A binder for this site had to handle oily and charged chemistry side by side. The target, a helix-turn-helix type 11 domain-containing protein from an unclassified Candidatus Bathyarchaeota archaeon, presented aromatic and aliphatic side chains bordered by arginines and glutamates. Covering the nonpolar surface risked stripping water from those charges without offering them partners.

Target sequence: MSTAKLKKDVLKHLQAKPLSLAELAVVMGLKEKRVFRLLRSLFEGSEIAPLRGPDGARKYRTTTEEEKEAAKKAKEGDEEIDDDEDDEEDE

Starting nanobody: QVQLQESGGGLVQAGGSLRLSCAASGSIFSINIAGWYRQAPGKQRELVAVIHKAAPWQADSVKGRFTISRDNAKNTVYLQMDSLRPEDTAVYYCNAEDFDDDGDDYWGQGTQVTVSS

Predicted structure:
């Protein structure tokens, strides 16, 4: 299963509502370590951002188009597009 | 270790403006997420604005009135608050974090903003 496909799945889940790392790992059937690497890649590409709830828990949301444009203008984003060999990173 | 110091709060009339500052000691600008949260009495703390990788975002309730910005040379994050309303009355908190350290973030002590009608 390709990393690019998994990133799209993460975004699909987050479009419905903000989710924590643990919640994403459960709905995707993946280990938290693997999901976090997907989230890091998406954050580097300005596709997601974290937020803190009243309880201090970190959740993730999708970015707006305005956020993506601002990030692109500030620097050239490095969004992972074709990263299929990265499926076996969880141990 | 990062320490955050907020300033710029106070009492202002409705329609007025304030500029909040959050000065960081340490490596806040190697910490790639900074934001402002607010908490009114009896309410939950809510996100007001965030800036990550130089991309600003403001919550719908304040969009068009509040602007977050960052000055890397001064290690400072700002919240420009215009067209203030009584419902903006709250303690405003600066927050900073590193994406790679999701269990650890930094908060300022808070600065009171009071908007009179």
């Amino acid at each position: 299963m390709s990393t690019a496909k998994l990133k799209k799945d993460v975004l699909k889940h987050l479009q419905a509502k903000p989710l924590s790392l643990a919640e994403l790992a459960v709905v995707m059937g993946l280990k938290e370590k693997r999901v976090f690497r997907l989230l890091r890649s998406l954050f580097e590409g300005s596709e997601i951002a974290p937020l803190r709830g009243p309880d201090g828990a970190r959740k993730y949301r999708t970015t707006t188009e305005e956020e993506k444009e601002a990030a692109k203008k500030a620097k050239e984003g490095d969004e992972e597009i074709d990263d299929d060999e990265d499926d076996e990173e969880d141990e | 270790q990062v320490q955050l110091q907020e300033s710029g709060g106070g009492l202002v009339q409705a329609g007025g403006s304030l500029r909040l500052s959050c000065a960081a000691s340490g490596s806040i600008f190697s910490i790639n997420i900074a934001g402002w949260y607010r908490q009114a009495p009896g309410k939950q703390r809510e996100l007001v604005a965030v800036i990550h990788k130089a991309a600003p975002w403001q919550a719908d309730s304040v969009k068009g009135r509040f602007t977050i910005s960052r000055d890397n040379a001064k290690n400072t994050v700002y919240l420009q608050m215009d067209s203030l309303r009584p419902e903006d009355t709250a303690v405003y908190y600066c927050n900073a974090e590193d994406f790679d350290d999701d269990g650890d973030d930094y908060w300022g002590q808070g600065t009171q903003v009071t908007v009179s009608s």

All the structures and outcomes here came from computer predictions evaluated at the interface, with nothing measured. Residues are numbered sequentially along each chain, not by an antibody scheme. Each variant was compared with the parent, the best design up to that point, and changes were always to the nanobody.

## Variant 1

F99Y and D101F, both in CDR3, sent computed binding sharply down. F99 had nestled among target F36, L39, R40, F43, I48, P50 and Y60, while D101 only grazed target R58. The variant had no reliable pose. Burying a hydroxyl in that largely oily pocket may have been costly, though the added ring at 101 could also have contributed.

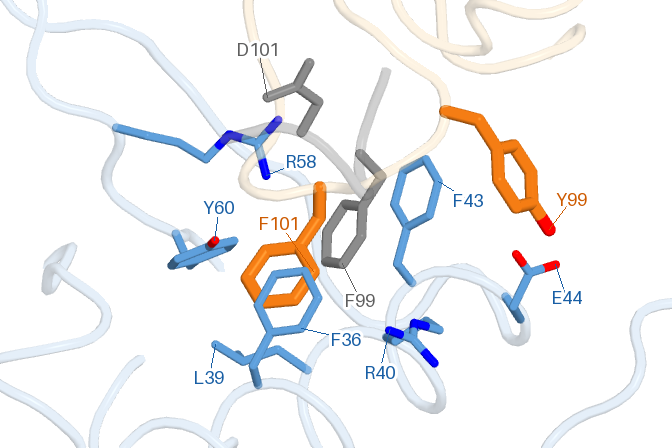
F99Y and D101F laid onto the parent's pose near target F36, F43 and R58, with old side chains gray, new ones orange and target residues blue. Here and below, any dashes link polar atoms that lie close in one sampled model; the text follows the consensus of the predictions, so the two can differ.

## Variant 2

With D100N and D105S in CDR3, computed binding held about level, and the parent stayed. The aspartates had formed salt bridges with target R40 and R52, respectively, which their neutral replacements barely reached. Neither bridge seemed essential, perhaps because water competes well for exposed charges.

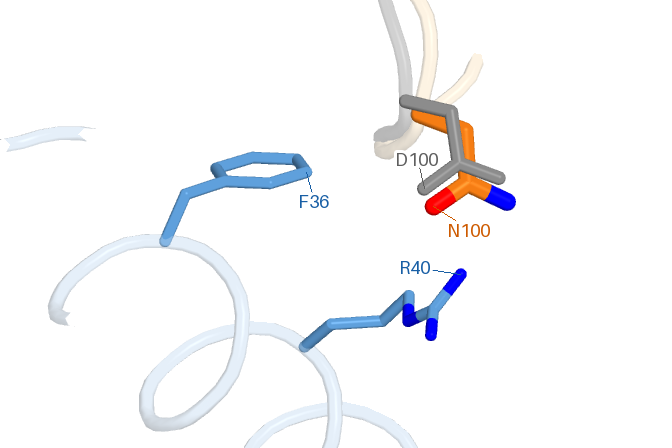
D100N beside target F36 and R40.

## Variant 3

Computed binding fell steeply with K53R in CDR2 and F99L in CDR3. K53 had paired with the charge of target E44 and hydrogen-bonded to its backbone. Arginine kept the charge in a different shape, while leucine offered the pocket less surface than F99. Without a dependable pose, neither could be singled out.

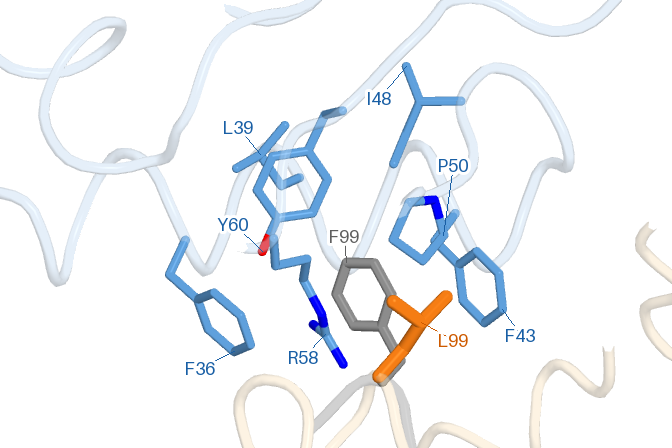
F99L laid onto the parent's pose among target F36, L39, F43 and Y60.

## Variant 4

N32S in CDR1, together with K53L, drove computed binding far down. N32 had only brushed target F43, whereas leucine at 53 could supply neither the salt bridge nor the hydrogen bond to target E44. That made K53L the likelier cause, although no convincing pose emerged to check this.

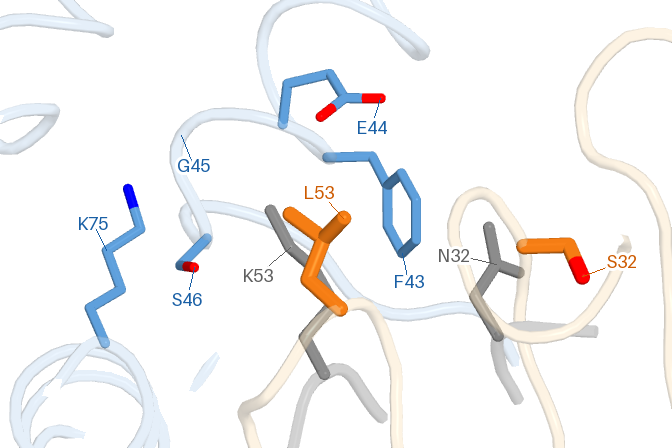
K53L and N32S near target F43, E44 and K75.

## Variant 5

I33T in CDR1 and D102L in CDR3 lowered computed binding. I33 had rested on target F43 and P50, but the smaller, more polar threonine kept only P50. L102 reached target F36 while giving up the aspartate's packing on target R58 and its backbone hydrogen bond to target R52. The new oily contact apparently did not repay these losses.

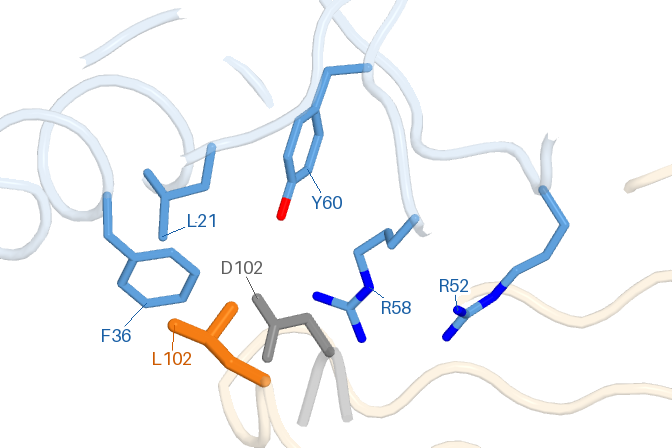
D102L near target F36, R52 and R58.

## Variant 6

Pairing K53H with D98W in CDR3 brought computed binding down heavily. Histidine is shorter than lysine and mostly neutral, so it was probably a poorer partner for target E44. D98 had held target R58 through a backbone hydrogen bond, which a bulky indole might have disturbed. The pose was too uncertain to tell.

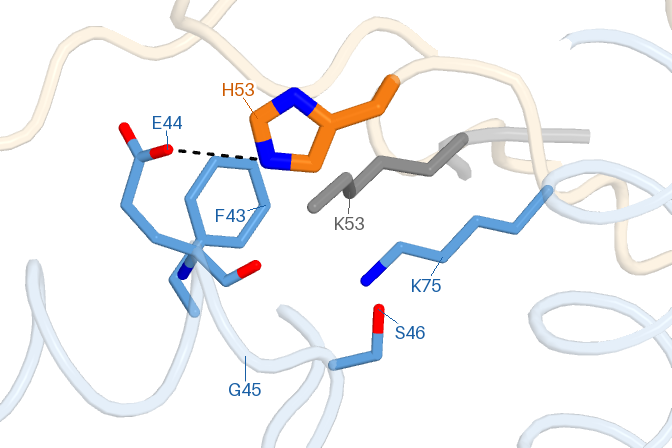
K53H near target E44, S46 and K75.

## Variant 7

Computed binding dropped a long way with H52Y in CDR2 and D100N. The nanobody's H52 had lain against target F43 and A49, and the variant found no credible pose. Since D100N had been tolerated in variant 2, suspicion fell on the tyrosine, whose hydroxyl may have lacked a suitable partner.

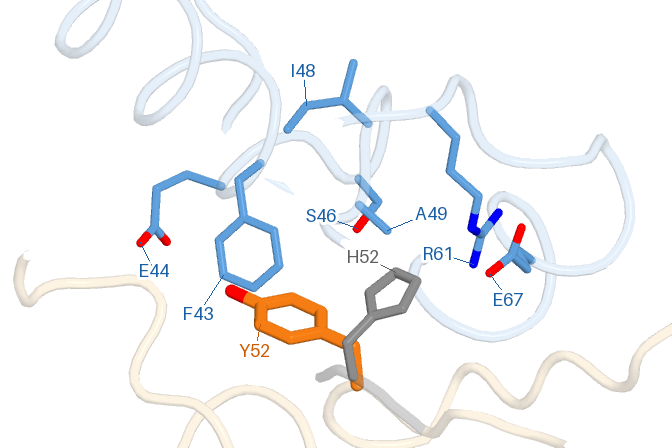
H52Y laid onto the parent's pose near target F43, A49 and E67.

## Variant 8

When I33T was combined with D98N, computed binding went down. N98 preserved the backbone hydrogen bond to target R58, but T33 scarcely touched target F43 and P50, even as the nanobody's H52 picked up P50. Both threonine variants had now lost ground, suggesting that this patch preferred isoleucine's nonpolar surface.

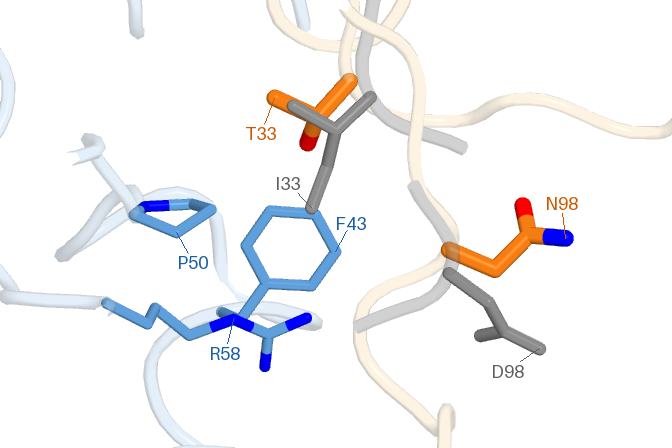
I33T and D98N with target F43, P50 and R58.

## Variant 9

D102P and G103D in CDR3 sent computed binding sharply up, and this variant became the parent. P102 retained the backbone hydrogen bond to target R52 and the packing on target R58. G103 had grazed target R52, and D103 made no lasting contact. Farther away, K53 gained a hydrogen bond to the backbone of target F43.

These contacts hardly explained so large a gain. Adding proline and removing glycine both restrict a backbone, so the pair may have steadied the loop in a favorable shape.

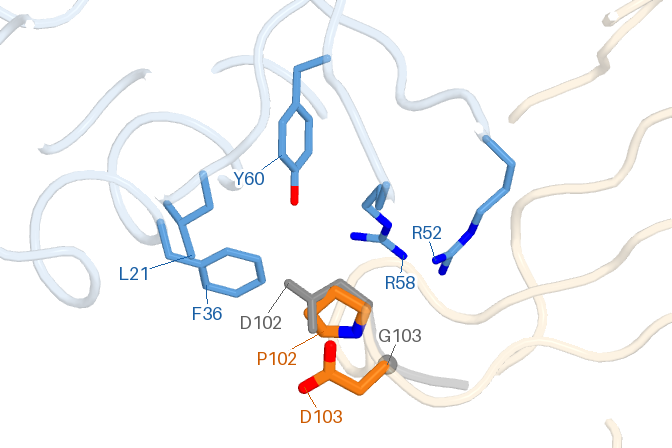
D102P and G103D near target F36, R52 and R58.

## Variant 10

Computed binding rose with H52W and W57F in CDR2, and both were carried forward. The nanobody's W52 kept histidine's contacts with target F43 and A49 and its hydrogen bond to target E67, while extending over target S46, T63 and A71. F57 still lay on target R61 and E67 and added T64. K53 also gained a hydrogen bond to target S46.

An indole offers a broad face along with a hydrogen-bond donor, which plausibly suited this mixed surface better than tyrosine had. The smaller ring at 57 may have made room for it.

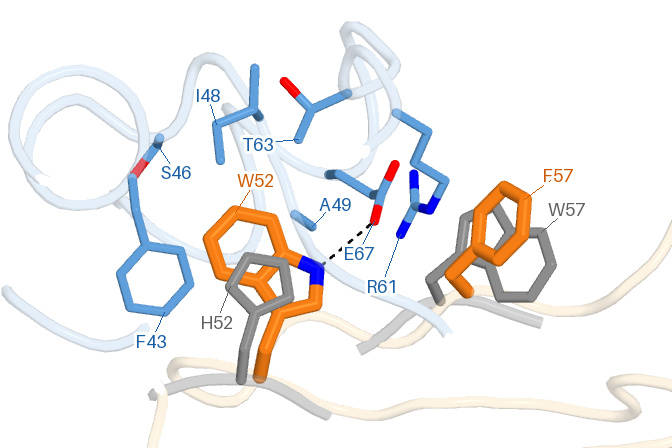
H52W and W57F against target F43, A49, R61, T63 and E67.

## Variant 11

P56Q in CDR2 and P102F in CDR3 pushed computed binding far down. P56 had merely skimmed target E67 and A70, while P102 had packed against target F36 and R58 and bonded to the R52 backbone or side chain through its own main chain. No trustworthy pose remained. Removing both prolines may have loosened the loops.

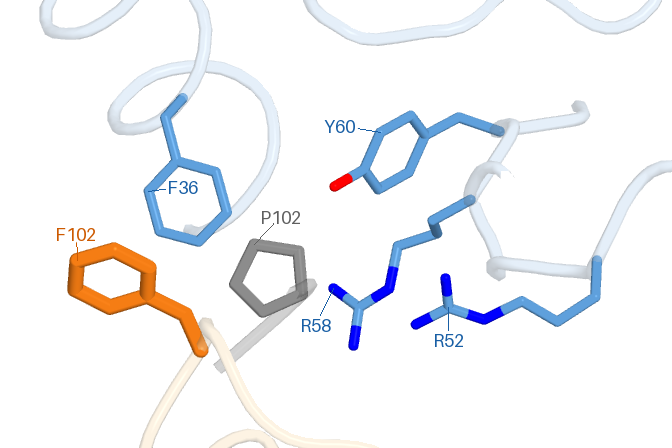
P102F laid onto the parent's pose near target F36, R52 and R58.

## Variant 12

A large fall in computed binding followed A55V in CDR2 and D100T. A55 had fitted against target E67 and A71, where a branched valine might have been crowded. Threonine could not keep the salt bridge to target R40, though variant 2 had managed without it. The unresolved pose left the cause open.

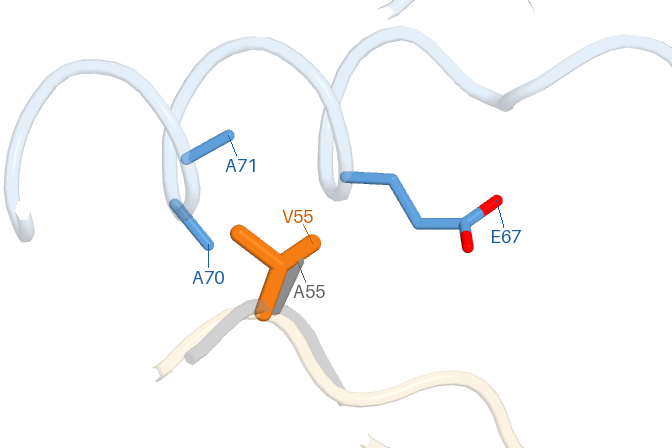
A55V laid onto the parent's pose beside target E67, A70 and A71.

## Variant 13

F57W with F99Q took computed binding steeply down, leaving no reliable pose. Tryptophan had served at 57 before, against target R61 and E67, though not alongside the nanobody's W52. The stronger suspect was glutamine, a polar amide replacing the ring that had filled the target's hydrophobic pocket.

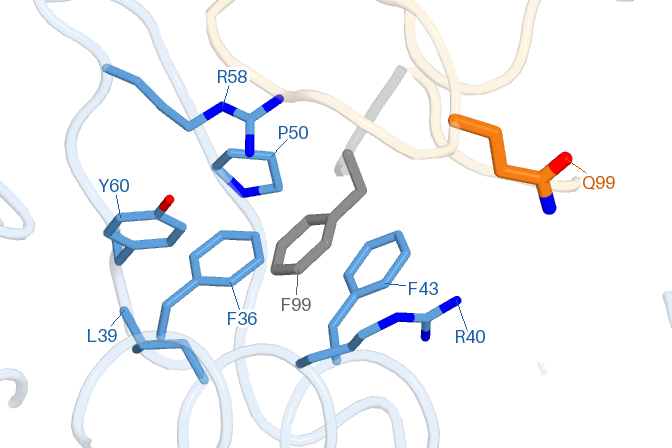
F99Q laid onto the parent's pose among target F36, L39, F43 and Y60.

## Variant 14

Computed binding plunged with F57N and F99I, and the complex could not be placed with confidence. Asparagine removed the ring that had covered target R61, T64 and E67. Isoleucine kept position 99 oily but lacked a flat aromatic face, hinting that shape mattered in the pocket as well as hydrophobicity.

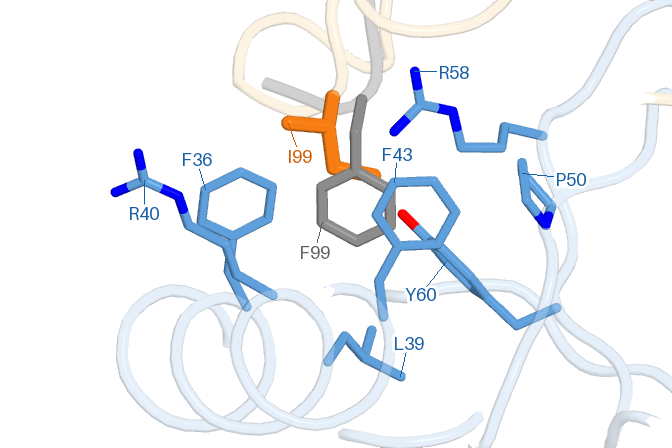
F99I near target F36, L39, F43 and Y60.

## Variant 15

N32T and D100G cut computed binding severely, with no dependable pose. N32 had been marginal at target F43, and D100's bridge to target R40 had seemed dispensable, so contacts explained little. Glycine may have made the backbone next to F99 too flexible.

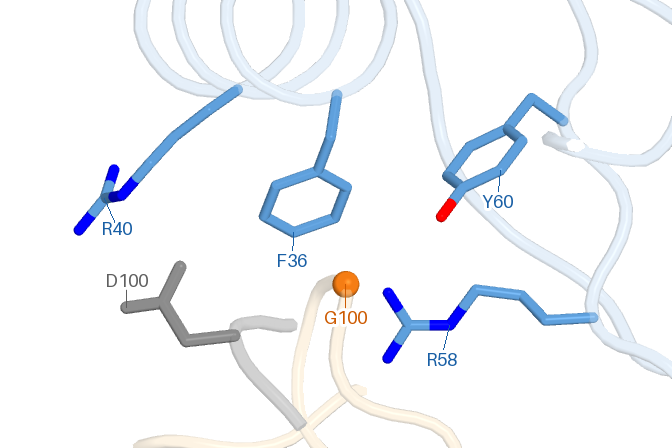
D100G laid onto the parent's pose near target F36 and R40.

## Variant 16

With I33W and D105E, computed binding went far down. E105 preserved the packing and salt bridge with target R52. W33 kept target F43 and P50 and reached A49, but the nanobody's W52 lost its hold on target S46, A49 and T63. The two indoles seemed to compete for space, so enlarging one side chain probably displaced a more useful one.

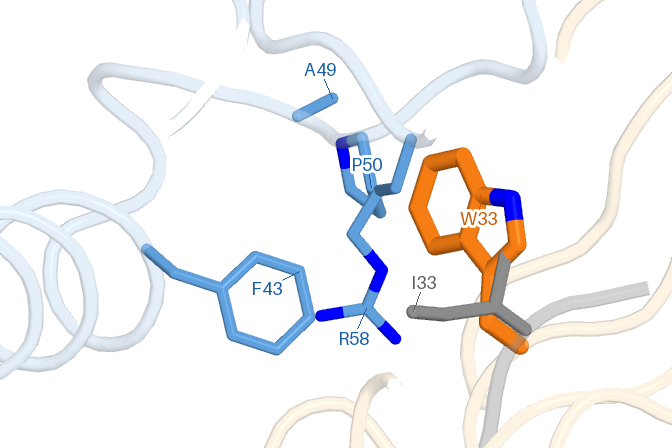
I33W beside target F43, A49 and P50.

## Variant 17

K53Y and P56L reduced computed binding. In this parent, K53 had donated hydrogen bonds to target S46 and the backbones of target F43 and E44. Y53 traded them for packing on target F43 and K75, while L56 barely met target E67. A flexible amine probably suited these oxygen atoms better than a ring did.

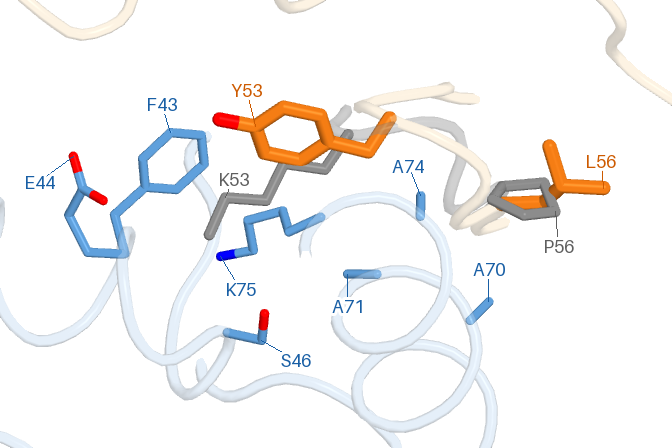
K53Y and P56L near target F43, E44, S46, A70 and K75.

## Variant 18

D100E and D105P raised computed binding, and both were kept. The longer E100 maintained the salt bridge to target R40 and also packed against it. P105 gave up its salt bridge to target R52 but still lay against that side chain. The nanobody's E97 gained packing on the same arginine, while I33 lost target F43. Closer fit and a stiffer CDR3 could each have helped.

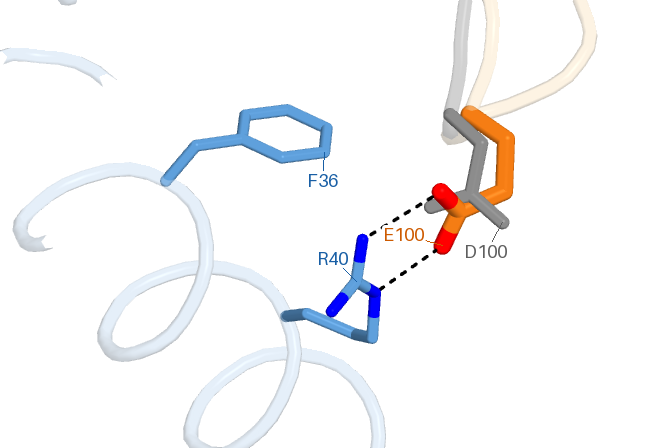
D100E beside target F36 and R40.

## The resulting design

Variant 18 was the best overall, carrying H52W, W57F, D100E, D102P, G103D and D105P. Its computed binding was far above that of the start, and its interface was predicted with confidence.

Final nanobody: QVQLQESGGGLVQAGGSLRLSCAASGSIFSINIAGWYRQAPGKQRELVAVIWKAAPFQADSVKGRFTISRDNAKNTVYLQMDSLRPEDTAVYYCNAEDFEDPDDPYWGQGTQVTVSS

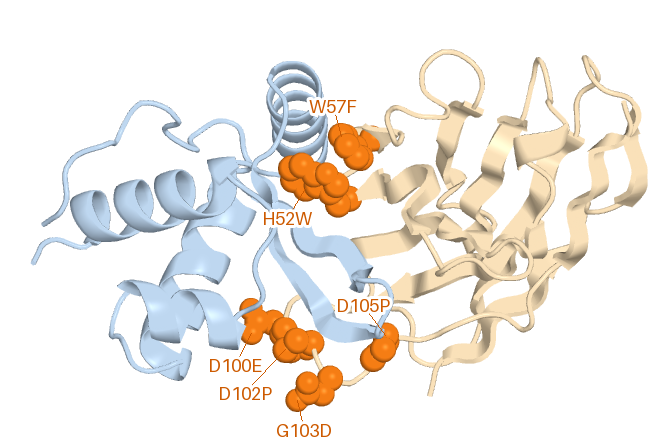
The whole final complex, with the target pale blue, the nanobody pale orange and side chains that differ from the start as orange spheres.

## What the target wanted

The predictions favored phenylalanine at nanobody position 99, in the pocket around target F36, L39, F43 and Y60. In CDR2 they favored tryptophan at 52, lysine's hydrogen-bond donor at 53, a small alanine at 55 and phenylalanine at 57. A medium-sized hydrophobe fared best at 33.

The target's arginines were met by both charge and packing. Nanobody E97 paired with target R52 and R58, and E100 with target R40, while P105 and framework Y37 and W107 lay against target R52. Prolines at 102 and 105, with aspartate at 103, accompanied gains that may have reflected a firmer loop.

The predictions argued against replacing F99 or K53, putting threonine or tryptophan at 33, tyrosine at 52 or glycine at 100, and removing the loop prolines. Because changes always came in pairs, these preferences remained inferences, best supported where several variants agreed.